The site on this target is a chemical patchwork. Greasy residues (Pro25, Leu27, Leu29, Leu37) lie among acidic ones (Glu22, Glu23, Asp26, Glu28) and basic ones (Arg40, Lys71). A binder has to cover the greasy patches while placing charge only where it finds its opposite. The target is a BS ykrK family protein from Ligilactobacillus, and the binder is a nanobody. Every structure and every outcome here is computed by a prediction model; no assay has measured any of them.

Target sequence: MEKINIKKQLDRFASKSLPLWEEFPDLELYMDQLVSLGNRYLNGLLETKITASMVNSYVKKGLMSRPQKKKYNAQHLAELLVISLLKSVYSLDTVKSYNAELLHEFSPKESYNGFANLFNETLKSIANSQLPPTPNTRSLNTLTKYLIINAVIYKLLGENLLDYSLTQTKKL

Starting nanobody, the first parent sequence: EVQLVESGGGLVQAGESLRLSCAASGSSYEPLLMGWYRQPPGKQREGVAAIVLDEVIVYAESVKGRFAISKANAKNTVYLQMNSLRPEDTAVYYCKVIVSGSDYWGQGTQVTVSS

The predicted pose of the binder on its target:
Amino acid sequence: MEKINIKKQLDRFASKSLPLWEEFPDLELYMDQLVSLGNRYLNGLLETKITASMVNSYVKKGLMSRPQKKKYNAQHLAELLVISLLKSVYSLDTVKSYNAELLHEFSPKESYNGFANLFNETLKSIANSQLPPTPNTRSLNTLTKYLIINAVIYKLLGENLLDYSLTQTKKL
Amino acid sequence: EVQLVESGGGLVQAGESLRLSCAASGSSYEPLLMGWYRQPPGKQREGVAAIVLDEVIVYAESVKGRFAISKANAKNTVYLQMNSLRPEDTAVYYCKVIVSGSDYWGQGTQVTVSS
């Protein structure tokens, strides 16, 4: 019974995934739509909800690209998802350093899909009760991205399992 | 595999209305996006309206307030109600559906708005 319940919780958490860039709408969005989609994409991964105030702050601090005529696109969605996930563990200064140092050699699409693929693969490994694979690479950037993404996932998973544990205690 | 069939296009005068429909067949999927795109003469294809994650409705600025997208509850059918049509709305209209990892396009239906 306990083993079945634990696996069910791992499977539920790992059933979440980030969309790839190609799955974003290719229509321009207003702020309310950007926030709504961001929260929908992160539903079940993050407890904290994205707000318009947060998006404005990220733009003002140079973490997100500026909108054009108050409209947002796939790049803004991608940036918002990554910032929101990284902010769950790291300060915004650290998130800014991540973008500046780890993503400068790639297009926004390539950078996001690299992040999303690694995130989703790590979730899948954890659901199968496997340690996330260490990348076979000599690239400091690749290893650093791997460690940063694992920290986010372990933090989110730990919170999810703690919440489950607290719910079971209340039922006893 | 998903197959998309558009209908409802035609020739109308400015100020009139048309309703496009797009029936999805082939298998039962939960779409990530169902929407309408158009290609005006001599221009690139552009987004018109979409339902994203079966909840968030997005419109191009040029059609907001005039066009309404909706979905049939019991069917994989999406509609585009086009009111107050203008000559600038003349285009081939395409239905698009995104499912996990794949996108599908209809063959297109011509909408022509005369002044």

Numbering runs sequentially along each chain, not by an antibody scheme. In the starting model, the nanobody's CDR2 does most of the work: Val52 and Val56 cover target Leu37, Val58 covers Leu27 and Leu29, and Glu55 forms a salt bridge with Arg40. Framework residues Tyr37 and Glu61 reach Asp26 and Lys71.

## Mutant 1: Leu32Ile with Val52Ala

This mutant pairs a CDR1 substitution, Leu32Ile, with a CDR2 substitution, Val52Ala. Owing to the pair, the complex is predicted to weaken, so the parent sequence stays. Ile32 still rests on target Glu23, as Leu32 did. Val52 sat against Pro25 and Leu37, while Ala52 hardly reaches either. The shorter side chain probably gives up greasy contact, though the pair does not isolate it.

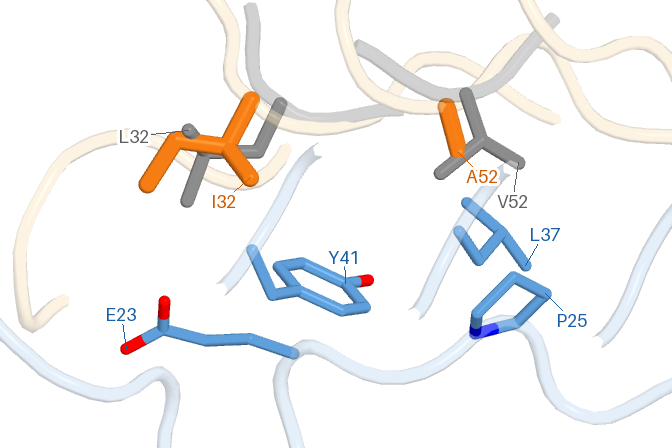
Val52Ala and Leu32Ile near target Glu23, Pro25, Leu37 and Tyr41, with the old side chains gray, the new ones orange and the target's residues blue. Only one of the repeated predictions is pictured each time, with dashes for its possible hydrogen bonds; only those that persist from model to model count as bonds in the text.

## Mutant 2: Leu33Trp with Glu55Ser

Here Leu33Trp in CDR1 joins Glu55Ser in CDR2. It seems that this variant binds the target far less strongly than the parent sequence, as modelled, and it is not kept. Leu33 lay on Pro25, and Glu55 paired its negative charge with Arg40. The model finds no dependable placement for the new complex, so its contacts cannot be read. Serine carries no charge to answer Arg40, a likely part of the loss, but tryptophan may share the blame.

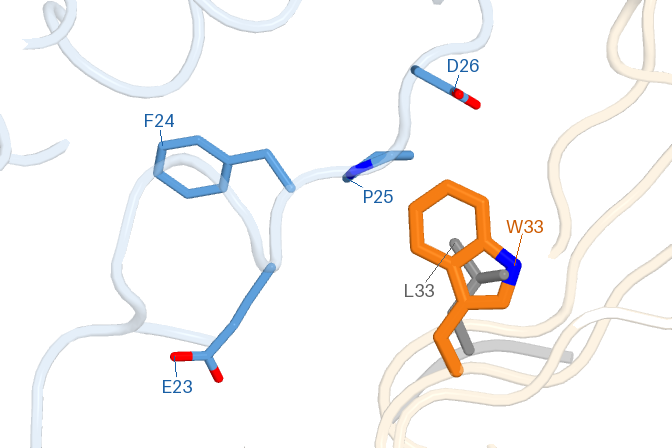
Leu33Trp near target Glu23, Phe24, Pro25 and Asp26.

## Mutant 3: Ser100Leu

The single substitution is Ser100Leu, in CDR3. Given Ser100Leu, the model would expect binding that is greatly diminished, and the parent sequence stands. Ser100 has no lasting contact with the target, and the mutant's pose is too uncertain to show what Leu100 does. The contacts therefore leave this large effect unexplained.

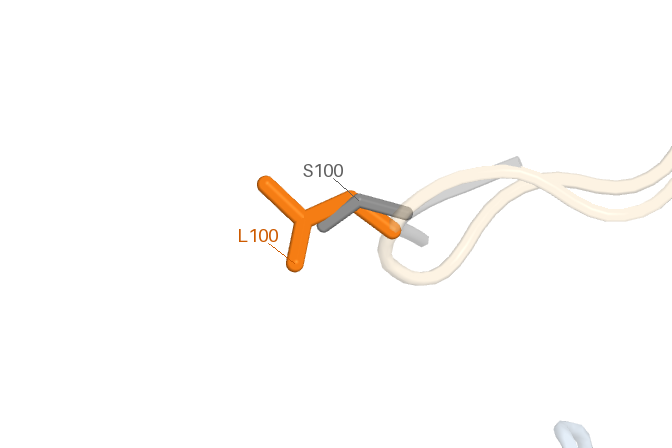
Ser100Leu, with no target residue close enough to be drawn.

## Mutant 4: Leu53Ile

Leu53Ile changes one CDR2 residue. Owing to Leu53Ile, the complex is expected to weaken, and the substitution is dropped. In the parent, Leu53 lies against target Arg40 and Tyr41, and its backbone hydrogen-bonds to Arg40. No trustworthy pose emerges for Ile53. Both side chains are greasy and similar in size, so simple chemistry does not account for the drop.

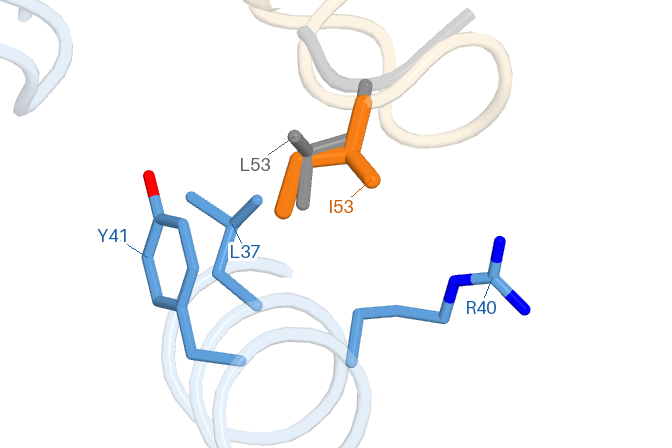
Leu53Ile near target Leu37, Arg40 and Tyr41.

## Mutant 5: Glu55Lys

Glu55Lys reverses a charge in CDR2. It seems that the Glu55Lys variant binds the target far less strongly than the parent sequence, according to the model, and the parent is retained. Glu55 forms a salt bridge with target Arg40. The new pose is unreliable, but lysine would bring positive charge towards positive charge, and that repulsion is the likely reason. This time the position is tested alone.

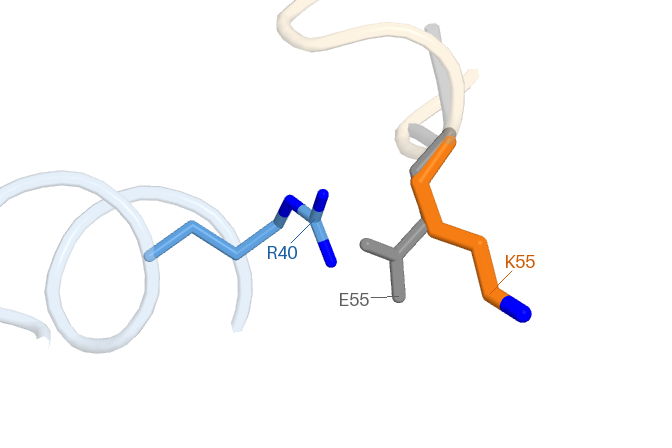
Glu55Lys near target Arg40.

## Mutant 6: Leu32Tyr with Val52Phe

Two aromatic residues enter together: Leu32Tyr in CDR1 and Val52Phe in CDR2. Given this pair, the model would expect binding that is severely diminished, so neither is carried forward. Leu32 rested on Glu23, and Val52 on Pro25 and Leu37. The model cannot settle the mutant's interface. The added bulk may not fit where the smaller side chains did, but the two effects cannot be separated.

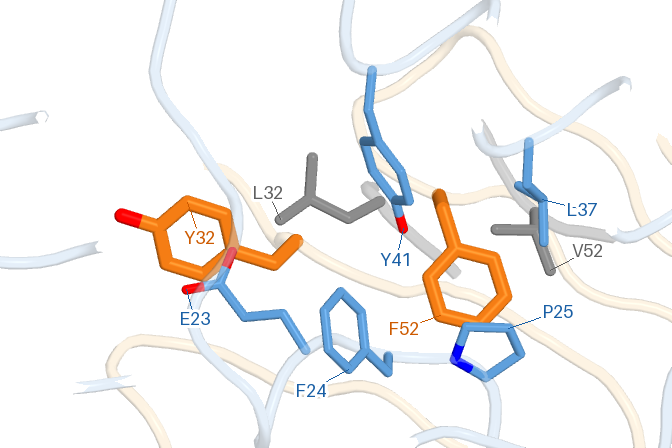
Val52Phe and Leu32Tyr near target Glu23, Phe24, Pro25, Leu37 and Tyr41.

## Mutant 7: Ala50Gly with Val58Phe

Both substitutions, Ala50Gly and Val58Phe, fall in CDR2. Owing to them, the complex is predicted to weaken greatly, and the parent sequence remains. Ala50 makes only slight contact with target Leu27, whereas Val58 covers Leu27 and Leu29. The mutant's own contacts are not predicted with confidence. Phenylalanine may be too large for Val58's place, although the glycine change is not ruled out as a cause.

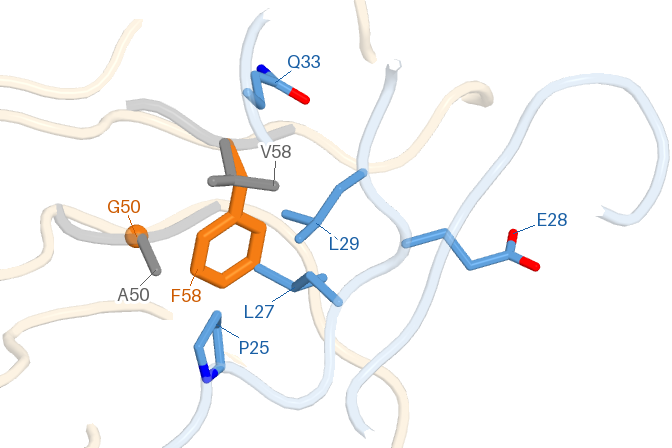
Val58Phe and Ala50Gly laid onto the earlier design's pose, near target Pro25, Leu27, Glu28, Leu29 and Gln33.

## Mutant 8: Leu32Gln with Leu53Val

Leu32Gln in CDR1 is combined with Leu53Val in CDR2. It seems that this variant binds the target more strongly than the parent sequence, as predicted, and it becomes the new parent. Gln32 keeps the contact with Glu23, and Val53 keeps those with Arg40 and Tyr41, though without the backbone hydrogen bond to Arg40. Val56 now also touches Ser36, and Val58 touches Gln33, while Lys64 leaves Tyr30. A polar residue plausibly suits acidic Glu23 better than leucine, but the gain belongs to the pair.

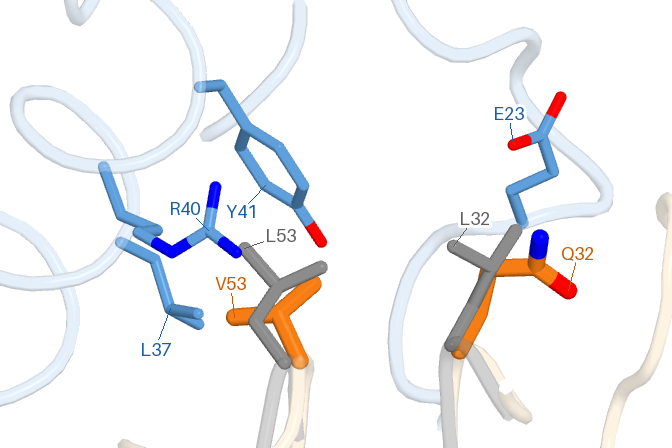
Leu53Val and Leu32Gln near target Glu23, Leu37, Arg40 and Tyr41.

## Mutant 9: Val52Met with Gly101Asp

Val52Met in CDR2 comes with Gly101Asp in CDR3. Given these two substitutions, the model would expect binding that is much diminished, and the parent sequence holds. Val52 covers Pro25 and Leu37; Gly101 lies near target Glu22 and Glu23. The resulting pose is not dependable. Aspartate would place negative charge near two glutamates, a probable penalty, with methionine's share unknown.

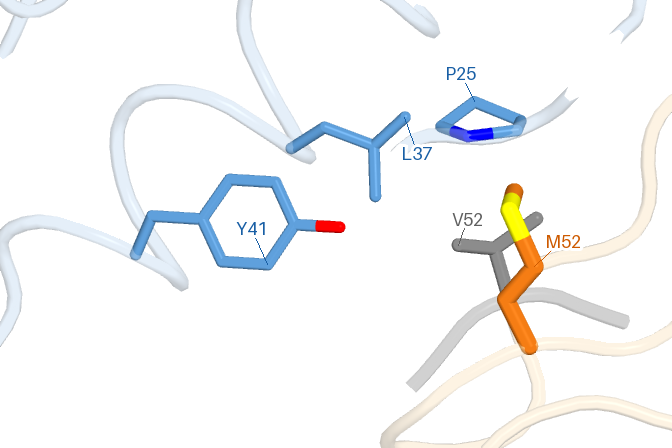
Val52Met near target Pro25, Leu37 and Tyr41.

## Mutant 10: Ala50Tyr with Ile57Leu

Ala50Tyr and Ile57Leu both alter CDR2. Owing to this pair, the complex is predicted to strengthen, and both substitutions are carried forward. Ala50 hardly met Leu27; Tyr50 covers Pro25, Asp26 and Leu27 and hydrogen-bonds to Asp26. Leu57 keeps the backbone hydrogen bond to Gln33. Elsewhere, Ile98 gains contact with Glu23, while Lys96 loses its salt bridge with Asp26. The larger residue at 50 probably helps by covering more surface, though Ile57Leu came with it.

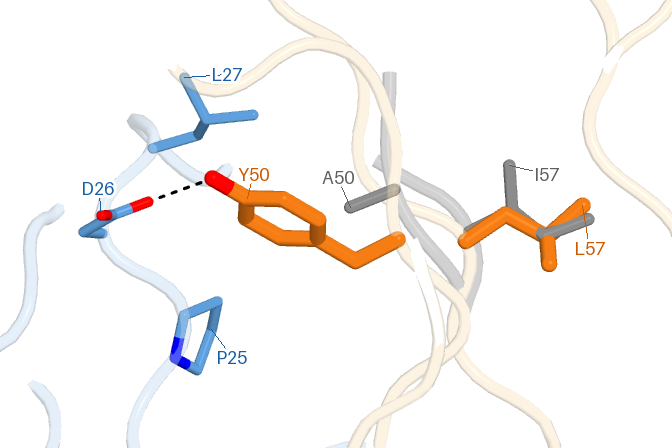
Ala50Tyr and Ile57Leu near target Pro25, Asp26 and Leu27.

## Mutant 11: Tyr50Leu

Tyr50Leu revisits the same CDR2 position by itself. It seems that the Tyr50Leu variant binds the target more strongly than the parent sequence, in the model's estimate, and it becomes the parent. Leu50 stays on Pro25 and Leu27 but gives up the contact and hydrogen bond with Asp26. A purely greasy side chain appears to suit this greasy pair, and the lost hydrogen bond seems dispensable.

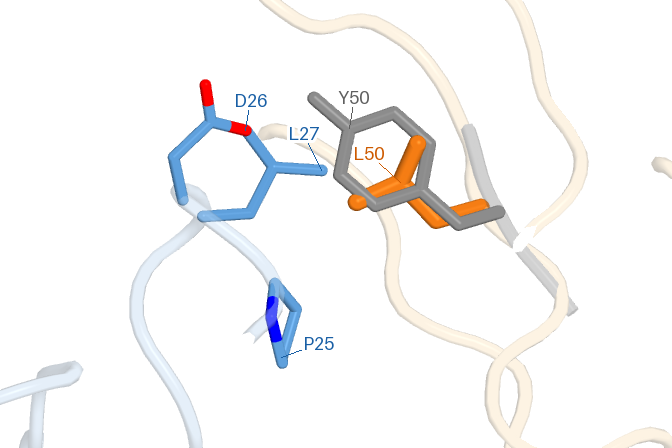
Tyr50Leu near target Pro25, Asp26 and Leu27.

## Mutant 12: Val53Leu

Val53Leu restores the starting residue in CDR2. Given Val53Leu, the model would expect binding that is essentially unaltered, and the parent sequence is kept. Leu53 still covers Arg40 and Tyr41, but the backbone hydrogen bond to Arg40 goes, as does Val56's contact with Ser36. The retained greasy contact may be what matters most here.

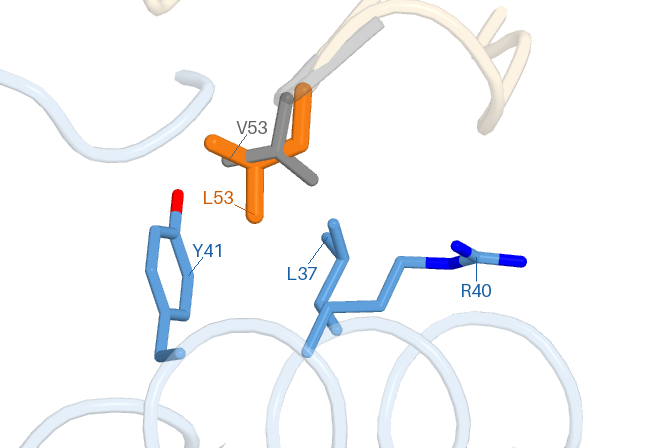
Val53Leu near target Leu37, Arg40 and Tyr41.

## Mutant 13: Glu30Pro with Asp103Gly

Glu30Pro lies in CDR1 and Asp103Gly in CDR3. Owing to these substitutions, the complex is predicted to stay about as it was, and they are not adopted. None of the four residues, old or new, holds a lasting contact with the target, which probably explains the small effect.

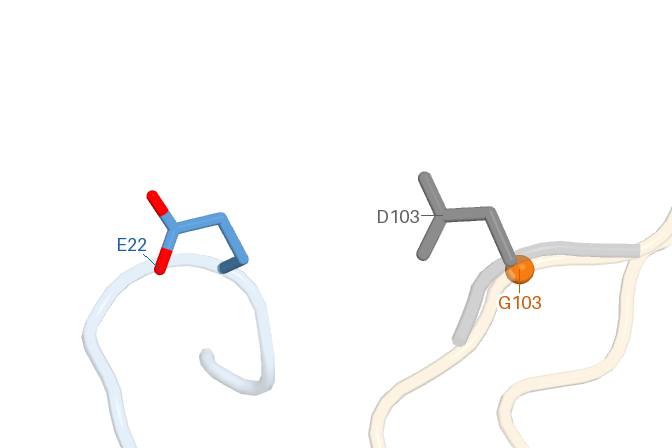
Asp103Gly near target Glu22.

## Mutant 14: Leu50Ala

Leu50Ala returns CDR2 position 50 to its starting residue. It seems that the Leu50Ala variant binds the target less strongly than the parent sequence, by prediction, and Leu50 stays. Leu50 covers Pro25 and Leu27, while Ala50 only brushes Leu27. Lys96 regains its salt bridge with Asp26, and Gln32 and Leu33 regain contacts, yet these do not make up the difference. The small side chain probably leaves too much of the greasy patch uncovered.

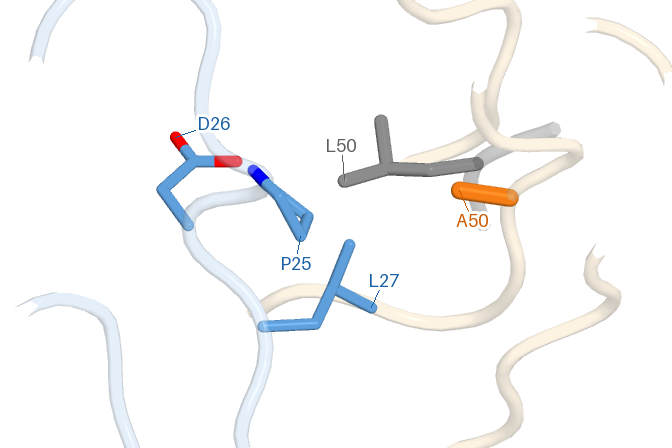
Leu50Ala near target Pro25, Asp26 and Leu27.

## Mutant 15: Val53Trp with Ile98Arg

Val53Trp in CDR2 is joined by Ile98Arg in CDR3. Given this pair, the model would expect binding that is drastically diminished, and the parent sequence is unchanged. Val53 covers Arg40 and Tyr41, and Ile98 rests on Glu23. The new contacts cannot be modelled reliably. Tryptophan's bulk is a possible cause, but arginine's part is not isolated.

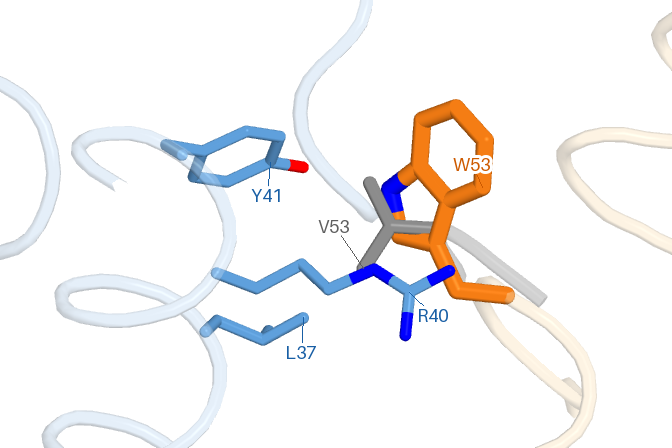
Val53Trp near target Leu37, Arg40 and Tyr41.

## What this target wants from a binder

The overall best is the parent sequence left standing, mutant 11. It carries Leu32Gln, Ala50Leu, Leu53Val and Ile57Leu relative to the start, and its predicted binding is far stronger.

Final nanobody: EVQLVESGGGLVQAGESLRLSCAASGSSYEPQLMGWYRQPPGKQREGVALIVVDEVLVYAESVKGRFAISKANAKNTVYLQMNSLRPEDTAVYYCKVIVSGSDYWGQGTQVTVSS

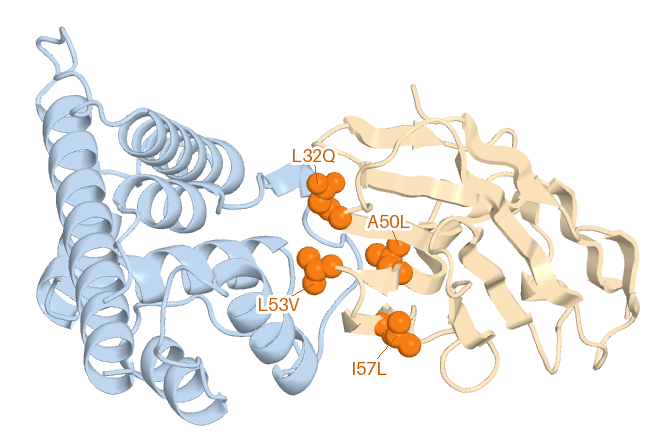
The whole final complex, with the target pale blue, the binder pale orange and the side chains that differ from the start shown as orange spheres.

The predictions favor a CDR2 that is greasy, well fitted and charged at one key point. Position 50 offers the clearest lesson: leucine is preferred to both tyrosine and alanine over target Pro25 and Leu27. Position 55 should stay acidic to pair with Arg40; lysine is strongly disfavored there, and serine also fares badly, though alongside another change.

Valine is the safest choice at 52, against Pro25 and Leu37, since alanine, phenylalanine and methionine all appear in weaker mutants, each with a partner substitution. At 53, valine and leucine are nearly interchangeable in the later design, isoleucine weakens the original one, and tryptophan is suspect. Val58 is best left on Leu27 and Leu29, with phenylalanine a doubtful replacement. Leu57 keeps its backbone hydrogen bond to Gln33, but its own benefit is untested.

In the framework, Tyr37 meets Asp26, while Glu61 meets Tyr30 and Lys71; neither was varied, so both are sensible to keep. Near Glu22 and Glu23, added negative charge is best avoided. Gln32 is compatible with the best design, though its separate value is unknown. Finally, Ser100 shows that a residue without target contact can still matter: leucine there is strongly disfavored, for reasons the contacts do not reveal.